# Design review: a minibinder against a streptococcal carrier domain-containing protein

The starting design was a 92-residue minibinder that laid its second helix across a largely helical face of a carrier domain-containing protein from Streptococcus. All structures and outcomes here were predicted by computer, with binding judged from a model's rating of the interface, and none was measured.

Target sequence, possibly a single domain of the protein: MTDKQALFLQELQIIQEQAVNMNIHQSDLTKEELLFNVSYDTLVLMMELLDGYRNMNLELSDKESKEVLNKNIQLHDGVVDFLKSF

Starting binder sequence: MSLVDQVEKELKRLIERYKKSPSKTPKKYKRAVNFSAKLVRYLISLSESISEEQKKKISERVNEVLEEASKEVSEEALKEMKSKVLEVVESN

The two are predicted to dock like this:
Amino acid sequence: MTDKQALFLQELQIIQEQAVNMNIHQSDLTKEELLFNVSYDTLVLMMELLDGYRNMNLELSDKESKEVLNKNIQLHDGVVDFLKSF
Amino acid sequence: MSLVDQVEKELKRLIERYKKSPSKTPKKYKRAVNFSAKLVRYLISLSESISEEQKKKISERVNEVLEEASKEVSEEALKEMKSKVLEVVESN
Repeated sequence: MTDKQALFLQELQIIQEQAVNMNIHQSDLTKEELLFNVSYDTLVLMMELLDGYRNMNLELSDKESKEVLNKNIQLHDGVVDFLKSF
Repeated sequence: MSLVDQVEKELKRLIERYKKSPSKTPKKYKRAVNFSAKLVRYLISLSESISEEQKKKISERVNEVLEEASKEVSEEALKEMKSKVLEVVESN
């Protein structure tokens, strides 16, 4: 495993822990609502990683078309309208 | 880094991201408000206790950050963010 590969997987671990810890003490939500909120925060934080707001500068492309999916867009902002949260 | 500094840092990050959004839909408004309060509650929960002096300093810093941001972001979102964040601070 290369240093960049290790850094990437480490960022995913940090994201998972942050999303869980931000929601785990939310007492006014149902179990379903909590599950949506944890998954929502996880996905948004992953989009921030792809947008360059964390410790990596990543390029995400479609292998077939060669289109770069994280160029000229803020994925963490754009994804919000596609996801459900409470 | 102090709790007060961490709260300030994270709020500034969230406000900056909301400011840079090309469209401020109801879901993005809700994200800016709810994530802010939830993150501040989390940061406070990492401390074993917070003093009345720390609560006062956090509240002052929150007011300063949000007042500065009001120059560039909708006052409605900032007012609701402020209200929810300060409620979290007062309840701990």

At one end of the interface, the binder's Phe35, Lys38 and Tyr42 gathered around target Met22. In the middle, binder Arg31 and, from helix 1, Arg17 formed salt bridges with target Glu48. At the other end, the loop between these binder helices and the first turns of helix 2 met target Asp77, Val80 and Asp81. Each variant was compared with the parent sequence, meaning the best design up to that point.

## K38E

Binder Lys38, on helix 2, was changed to glutamate. The lysine had rested against target Met22 and Asn23, with a hydrogen bond to Asn23 and a salt bridge to Asp41. The variant scored far below the parent sequence and could not be placed on the target with confidence. Reversing the charge probably turned an attraction to target Asp41 into a repulsion.

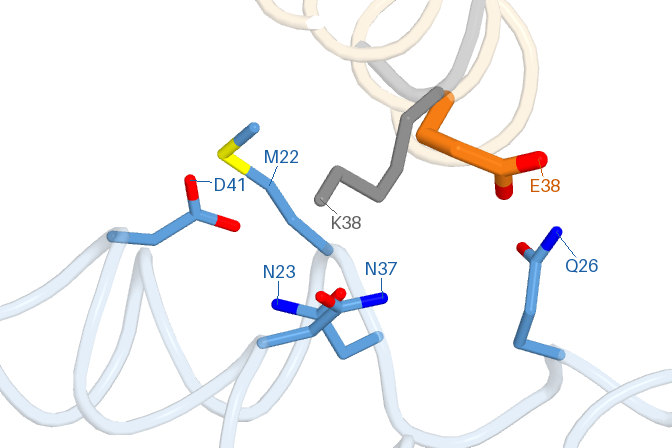
K38E laid onto the parent's pose, with the old side chain in gray, the new one in orange and target residues, including Met22, Asn23 and Asp41, in blue. The close-ups each come from a single predicted structure, whose polar contacts are dashed; the text counts only contacts that most of the models share.

## K38F

Phenylalanine replaced the same binder lysine beside target Met22, Asn23 and Asp41. This edit was predicted to be severely damaging, and no reliable complex emerged. A ring could in principle lie against methionine, but it supplies neither a positive charge nor a conventional hydrogen bond donor, which suggests that the lysine's amino group mattered.

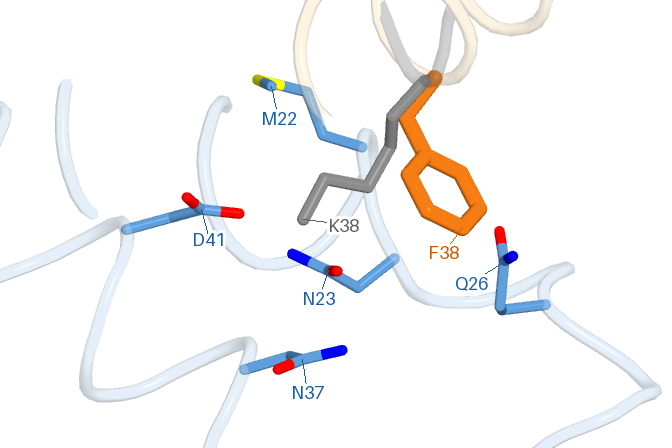
K38F laid onto the parent's pose near target Met22, Asn23 and Asp41.

## R41H + Y42H

Two neighbors on binder helix 2 became histidine: Arg41, which had only grazed target Gln26, and Tyr42, which had lain against target Asn21 and Met22. Together the edits scored far below the parent sequence, leaving the binding mode uncertain. The smaller ring at position 42 may have covered the methionine less well, although the effects of the two edits could not be separated.

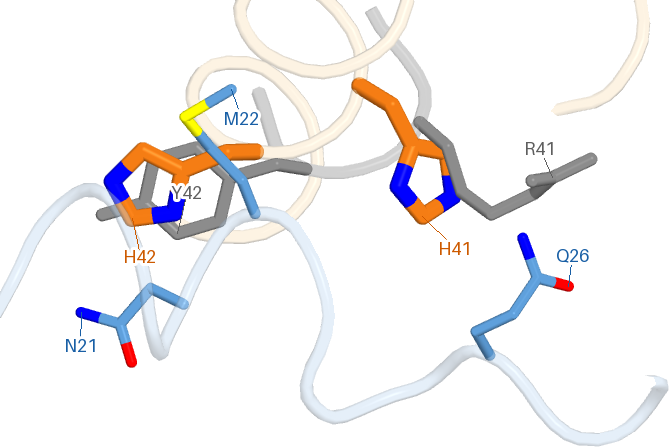
R41H and Y42H with target Asn21, Met22 and Gln26.

## S21N + K38I

Asparagine replaced binder Ser21, a loop residue hydrogen-bonded to target Asp77, and isoleucine replaced binder Lys38, the partner of target Met22, Asn23 and Asp41. The pair was predicted to be highly damaging. There was no dependable structure to inspect, but isoleucine, like glutamate and phenylalanine, cannot form a salt bridge with aspartate. That loss could account for the result, whatever the loop edit contributed.

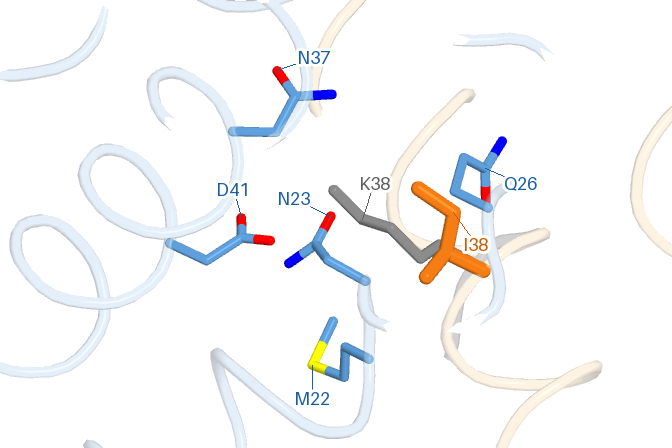
K38I superimposed on the parent's pose beside target Met22, Asn23 and Asp41.

## S21R + F35K

This variant put arginine at binder Ser21, next to target Asp77, and lysine at binder Phe35, whose ring had reached from helix 2 to target Met22, Asp41 and Leu45. It scored far below the parent sequence and had no convincing placement. A charged group probably suited the methionine and leucine poorly, even with an aspartate nearby, and the long arginine may also have crowded the loop contact.

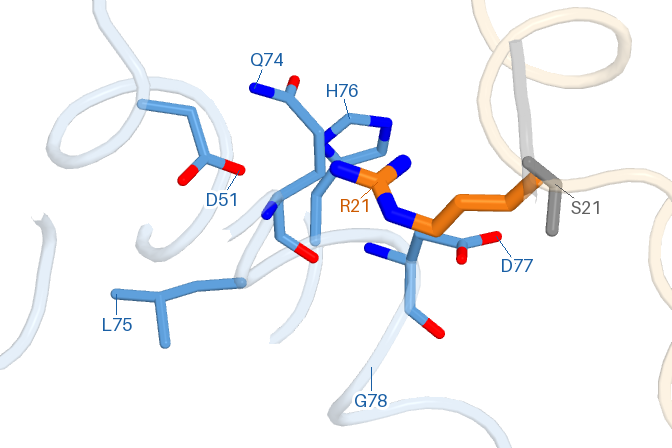
S21R laid onto the parent's pose among target residues including Asp51, His76 and Asp77.

## Y42E

Binder Tyr42, which had covered target Asn21 and Met22, was changed on its own to glutamate. The edit was predicted to be damaging, and the new contacts could not be assigned. The likely cost was the loss of a broad aromatic face against the methionine, for which a carboxylate that prefers water is a poor substitute.

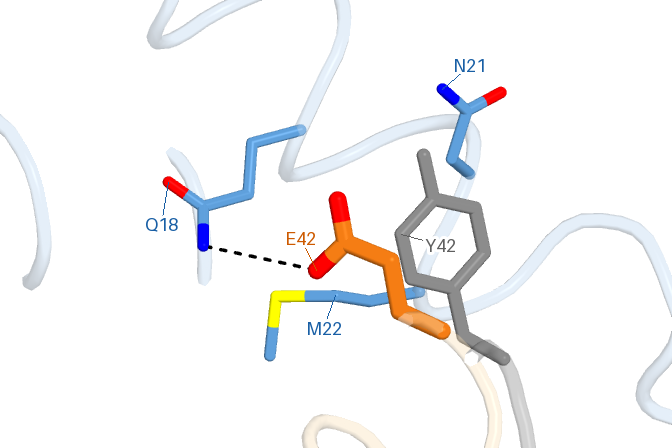
Y42E with target Gln18, Asn21 and Met22.

## P22V + Y42D

Valine replaced Pro22, a binder loop residue that had just brushed target Asp77, while aspartate replaced binder Tyr42 over target Asn21 and Met22. The result scored below the parent sequence, with no trustworthy bound arrangement. As with Y42E, an acid seemed unable to stand in for the ring, though removing the proline may also have loosened the loop.

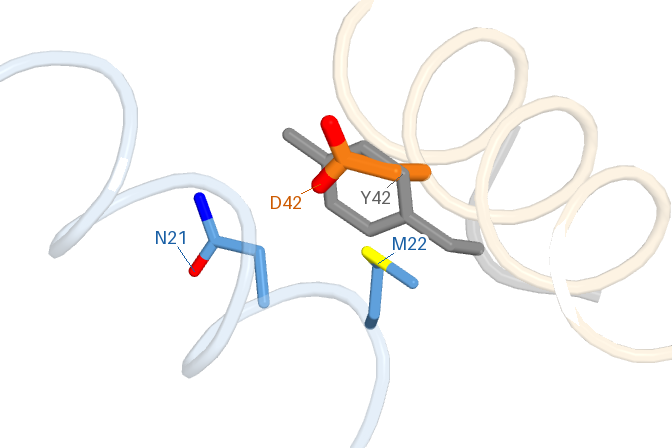
Y42D beside target Asn21 and Met22.

## K20W

Lys20, on binder helix 1, had made no lasting contact with the target and was changed to tryptophan. This variant scored below the parent sequence, and its position on the target was unresolved. The contacts did not explain the drop.

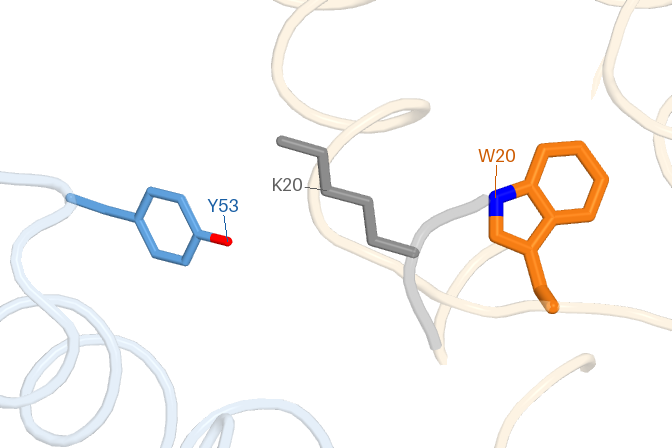
K20W superimposed on the parent's pose near target Tyr53.

## K30I + F35P

On binder helix 2, Lys30 became isoleucine and Phe35 became proline. The lysine had hydrogen-bonded to the backbone of target Ser85 and leaned on Phe86, while the phenylalanine had touched target Met22, Asp41 and Leu45. The combination was predicted to be damaging and gave no reliable complex. Proline removed the ring and may have distorted the helix, since it lacks a backbone amide hydrogen, but the isoleucine's share was unknown.

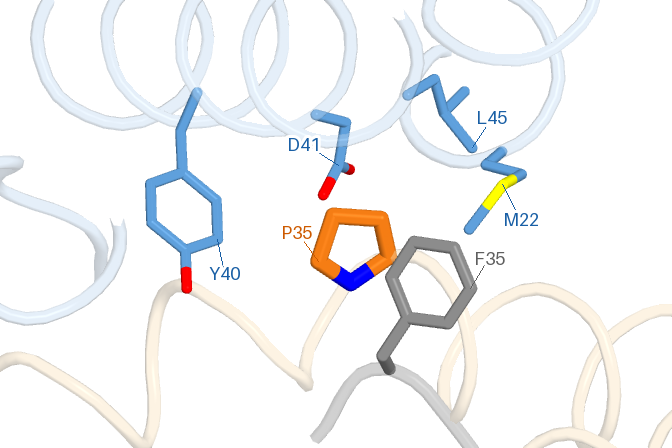
F35P laid onto the parent's pose with target Met22, Tyr40, Asp41 and Leu45.

## S21V + F35A

Binder Ser21, the hydrogen bond partner of target Asp77, became valine, and binder Phe35, set against target Met22, Asp41 and Leu45, became alanine. The variant scored far below the parent sequence and could not be positioned with any certainty. Alanine suits a helix, so the more plausible causes were lost nonpolar contact at position 35, the missing hydroxyl at position 21, or both.

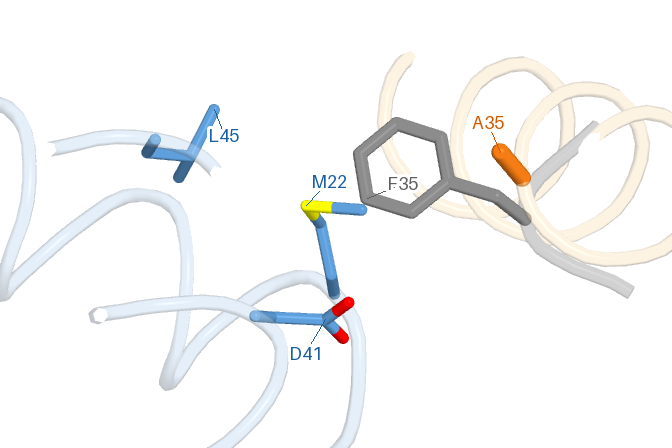
F35A with target Met22, Asp41 and Leu45.

## K28N

Early in binder helix 2, Lys28 had stretched along target Asp77 and Val80 and formed a salt bridge with the aspartate. Changing it to asparagine was predicted to be damaging. No clear binding mode remained, but a short, neutral side chain would be expected to lose both the charge pairing and much of the contact with the valine.

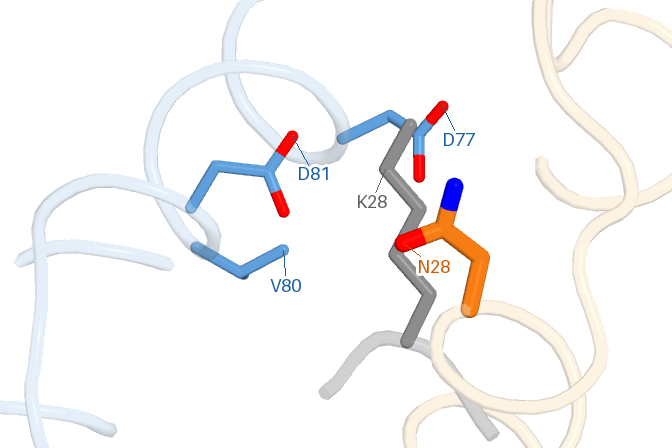
K28N with target Asp77, Val80 and Asp81.

## R31T

Threonine replaced binder Arg31, which had extended from helix 2 to pair with target Glu48 and touch Val80. The edit was predicted to be tolerated, scoring about level with the parent sequence, and was not carried forward.

The threonine only skimmed target Tyr40, Val80 and Ser85. Elsewhere, binder Arg13 picked up a salt bridge with target Glu48, binder Lys27 gained a hydrogen bond to the backbone of target Val80, and binder Lys30 left target Phe86. The new bridge may have compensated for the old one, suggesting that the glutamate could be reached from more than one position.

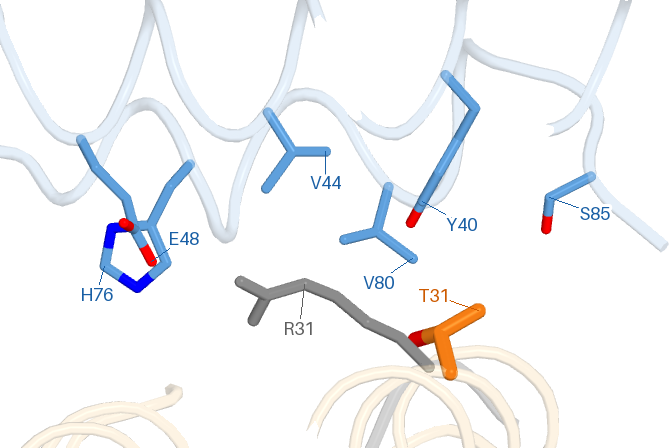
R31T among target residues including Tyr40, Glu48, Val80 and Ser85.

## R13K + R17M

On binder helix 1, Arg13 became lysine and Arg17 became methionine. In the parent sequence, the first had no consistent target contact, while the second paired with target Glu48 and lay against Tyr53. The variant scored above the parent sequence and took its place.

Binder Met17 settled against target Glu48, Tyr53 and His76, and binder Lys13 also reached that tyrosine. Binder Lys30 lost its contact with target Phe86. A flexible nonpolar chain may have fitted the two target rings well enough to outweigh the lost salt bridge, but neither edit was tested alone.

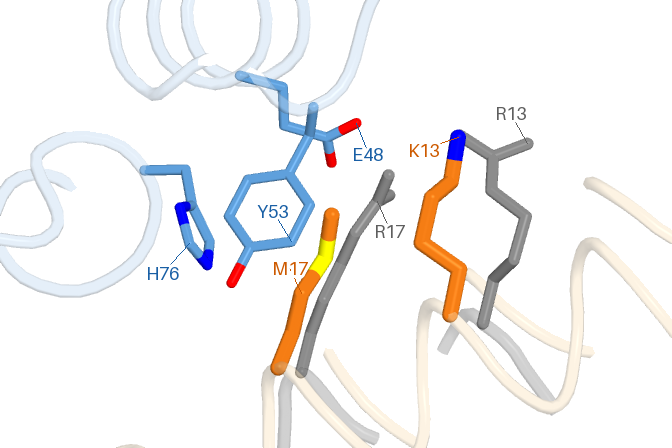
R13K and R17M with target Glu48, Tyr53 and His76.

## K28E + F35G

Glutamate replaced binder Lys28, which had contacted target Asp77 and Val80, and glycine replaced binder Phe35 opposite target Met22, Asp41 and Leu45. These edits were predicted to be severely damaging relative to the new parent sequence, and no credible placement was found. The glutamate probably repelled target Asp77, while glycine removed the ring and may have destabilized helix 2. Either could have dominated.

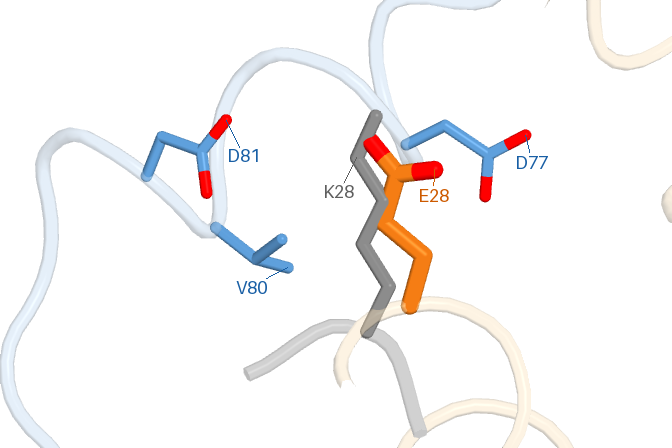
K28E beside target Asp77, Val80 and Asp81.

## K13I

Binder Lys13, resting on target Tyr53, was changed to isoleucine. The edit was predicted to be advantageous and joined R17M in the parent sequence.

The isoleucine touched both Tyr53 and Arg54 of the target. Binder Glu10 gained a salt bridge with that arginine, and binder Glu16 and Lys20 came against the tyrosine. In exchange, binder Thr25 lost its contacts with target Asp81, and binder Lys27 lost its hydrogen bond to the backbone of target Leu83. A compact hydrophobic side chain probably let helix 1 sit more closely against the target's Tyr53 loop.

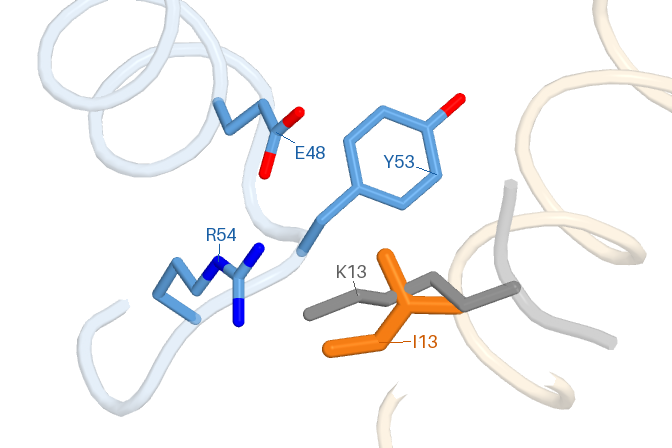
K13I with target Glu48, Tyr53 and Arg54.

## L14R + R31H

Arginine replaced Leu14, a residue of binder helix 1 with no persistent target contact. Histidine replaced binder Arg31, which in this parent sequence touched target Val80 and formed its salt bridge with Asp81. The variant scored above the parent sequence, and both edits were kept.

Binder Arg14 formed a salt bridge with target Glu48, while binder His31 hydrogen-bonded to target Tyr40 and nestled against Tyr40, Val44 and Val80. Binder Thr25 regained its hydrogen bond and packing with target Asp81, which binder Lys27 also touched. Binder Glu10 and Ile13 parted from target Arg54, and binder Glu16 from target Tyr53. The edits may have been complementary, one supplying a charge for the glutamate and the other a compact ring for the tyrosine and valines, but their separate contributions were unknown.

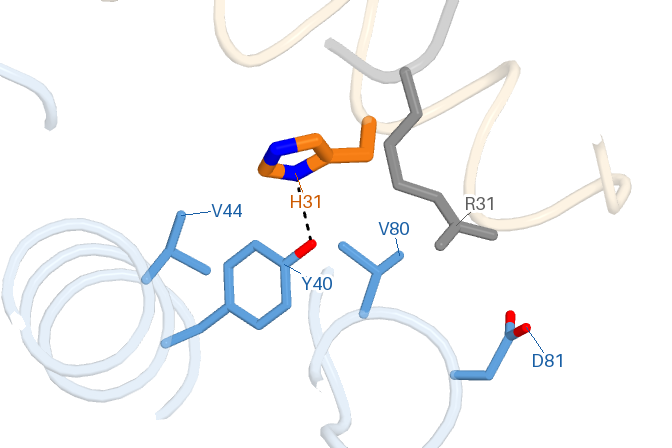
R31H with target Tyr40, Val44, Val80 and Asp81.

## R13I + L14R + R17M + R31H

The best design overall carried these four edits. It scored far above the starting design, and its interface was predicted with confidence.

Final binder sequence: MSLVDQVEKELKIRIEMYKKSPSKTPKKYKHAVNFSAKLVRYLISLSESISEEQKKKISERVNEVLEEASKEVSEEALKEMKSKVLEVVESN

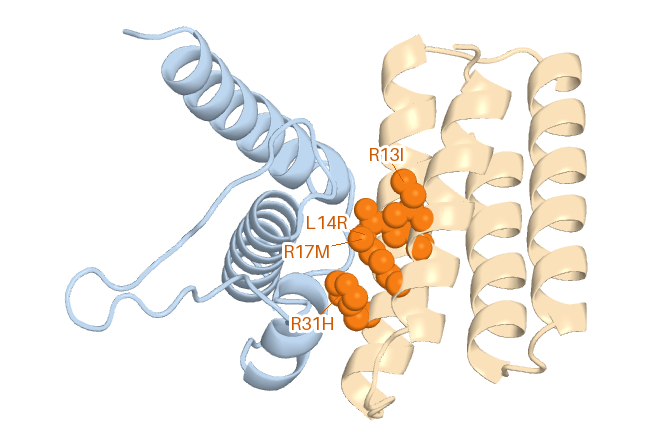
The whole final complex, with the target in pale blue, the binder in pale orange and side chains that differ from the start as orange spheres.

## What the predictions favored

On helix 2, the predictions favored aromatic side chains at binder positions 35 and 42 around target Met22, with lysines at 28 and 38 to pair with target Asp77 and Asp41, respectively. Single edits supported positions 28, 38 and 42, whereas position 35 was only changed alongside others. In the loop, the best design kept the small hydroxyl side chains of Ser21 and Thr25, hydrogen-bonded to target Asp77 and Asp81.

Near target Tyr53, the preference was for nonpolar side chains on binder helix 1, with isoleucine at 13 supported directly and methionine at 17 as part of a pair. Arginine at binder position 14, facing target Glu48, was favored together with histidine at binder position 31, facing target Tyr40, Val44 and Val80.

The predictions argued against removing either paired lysine, placing acids at binder positions 28, 38 or 42, exchanging binder Phe35 for a small, charged or helix-breaking residue, and putting tryptophan at binder position 20.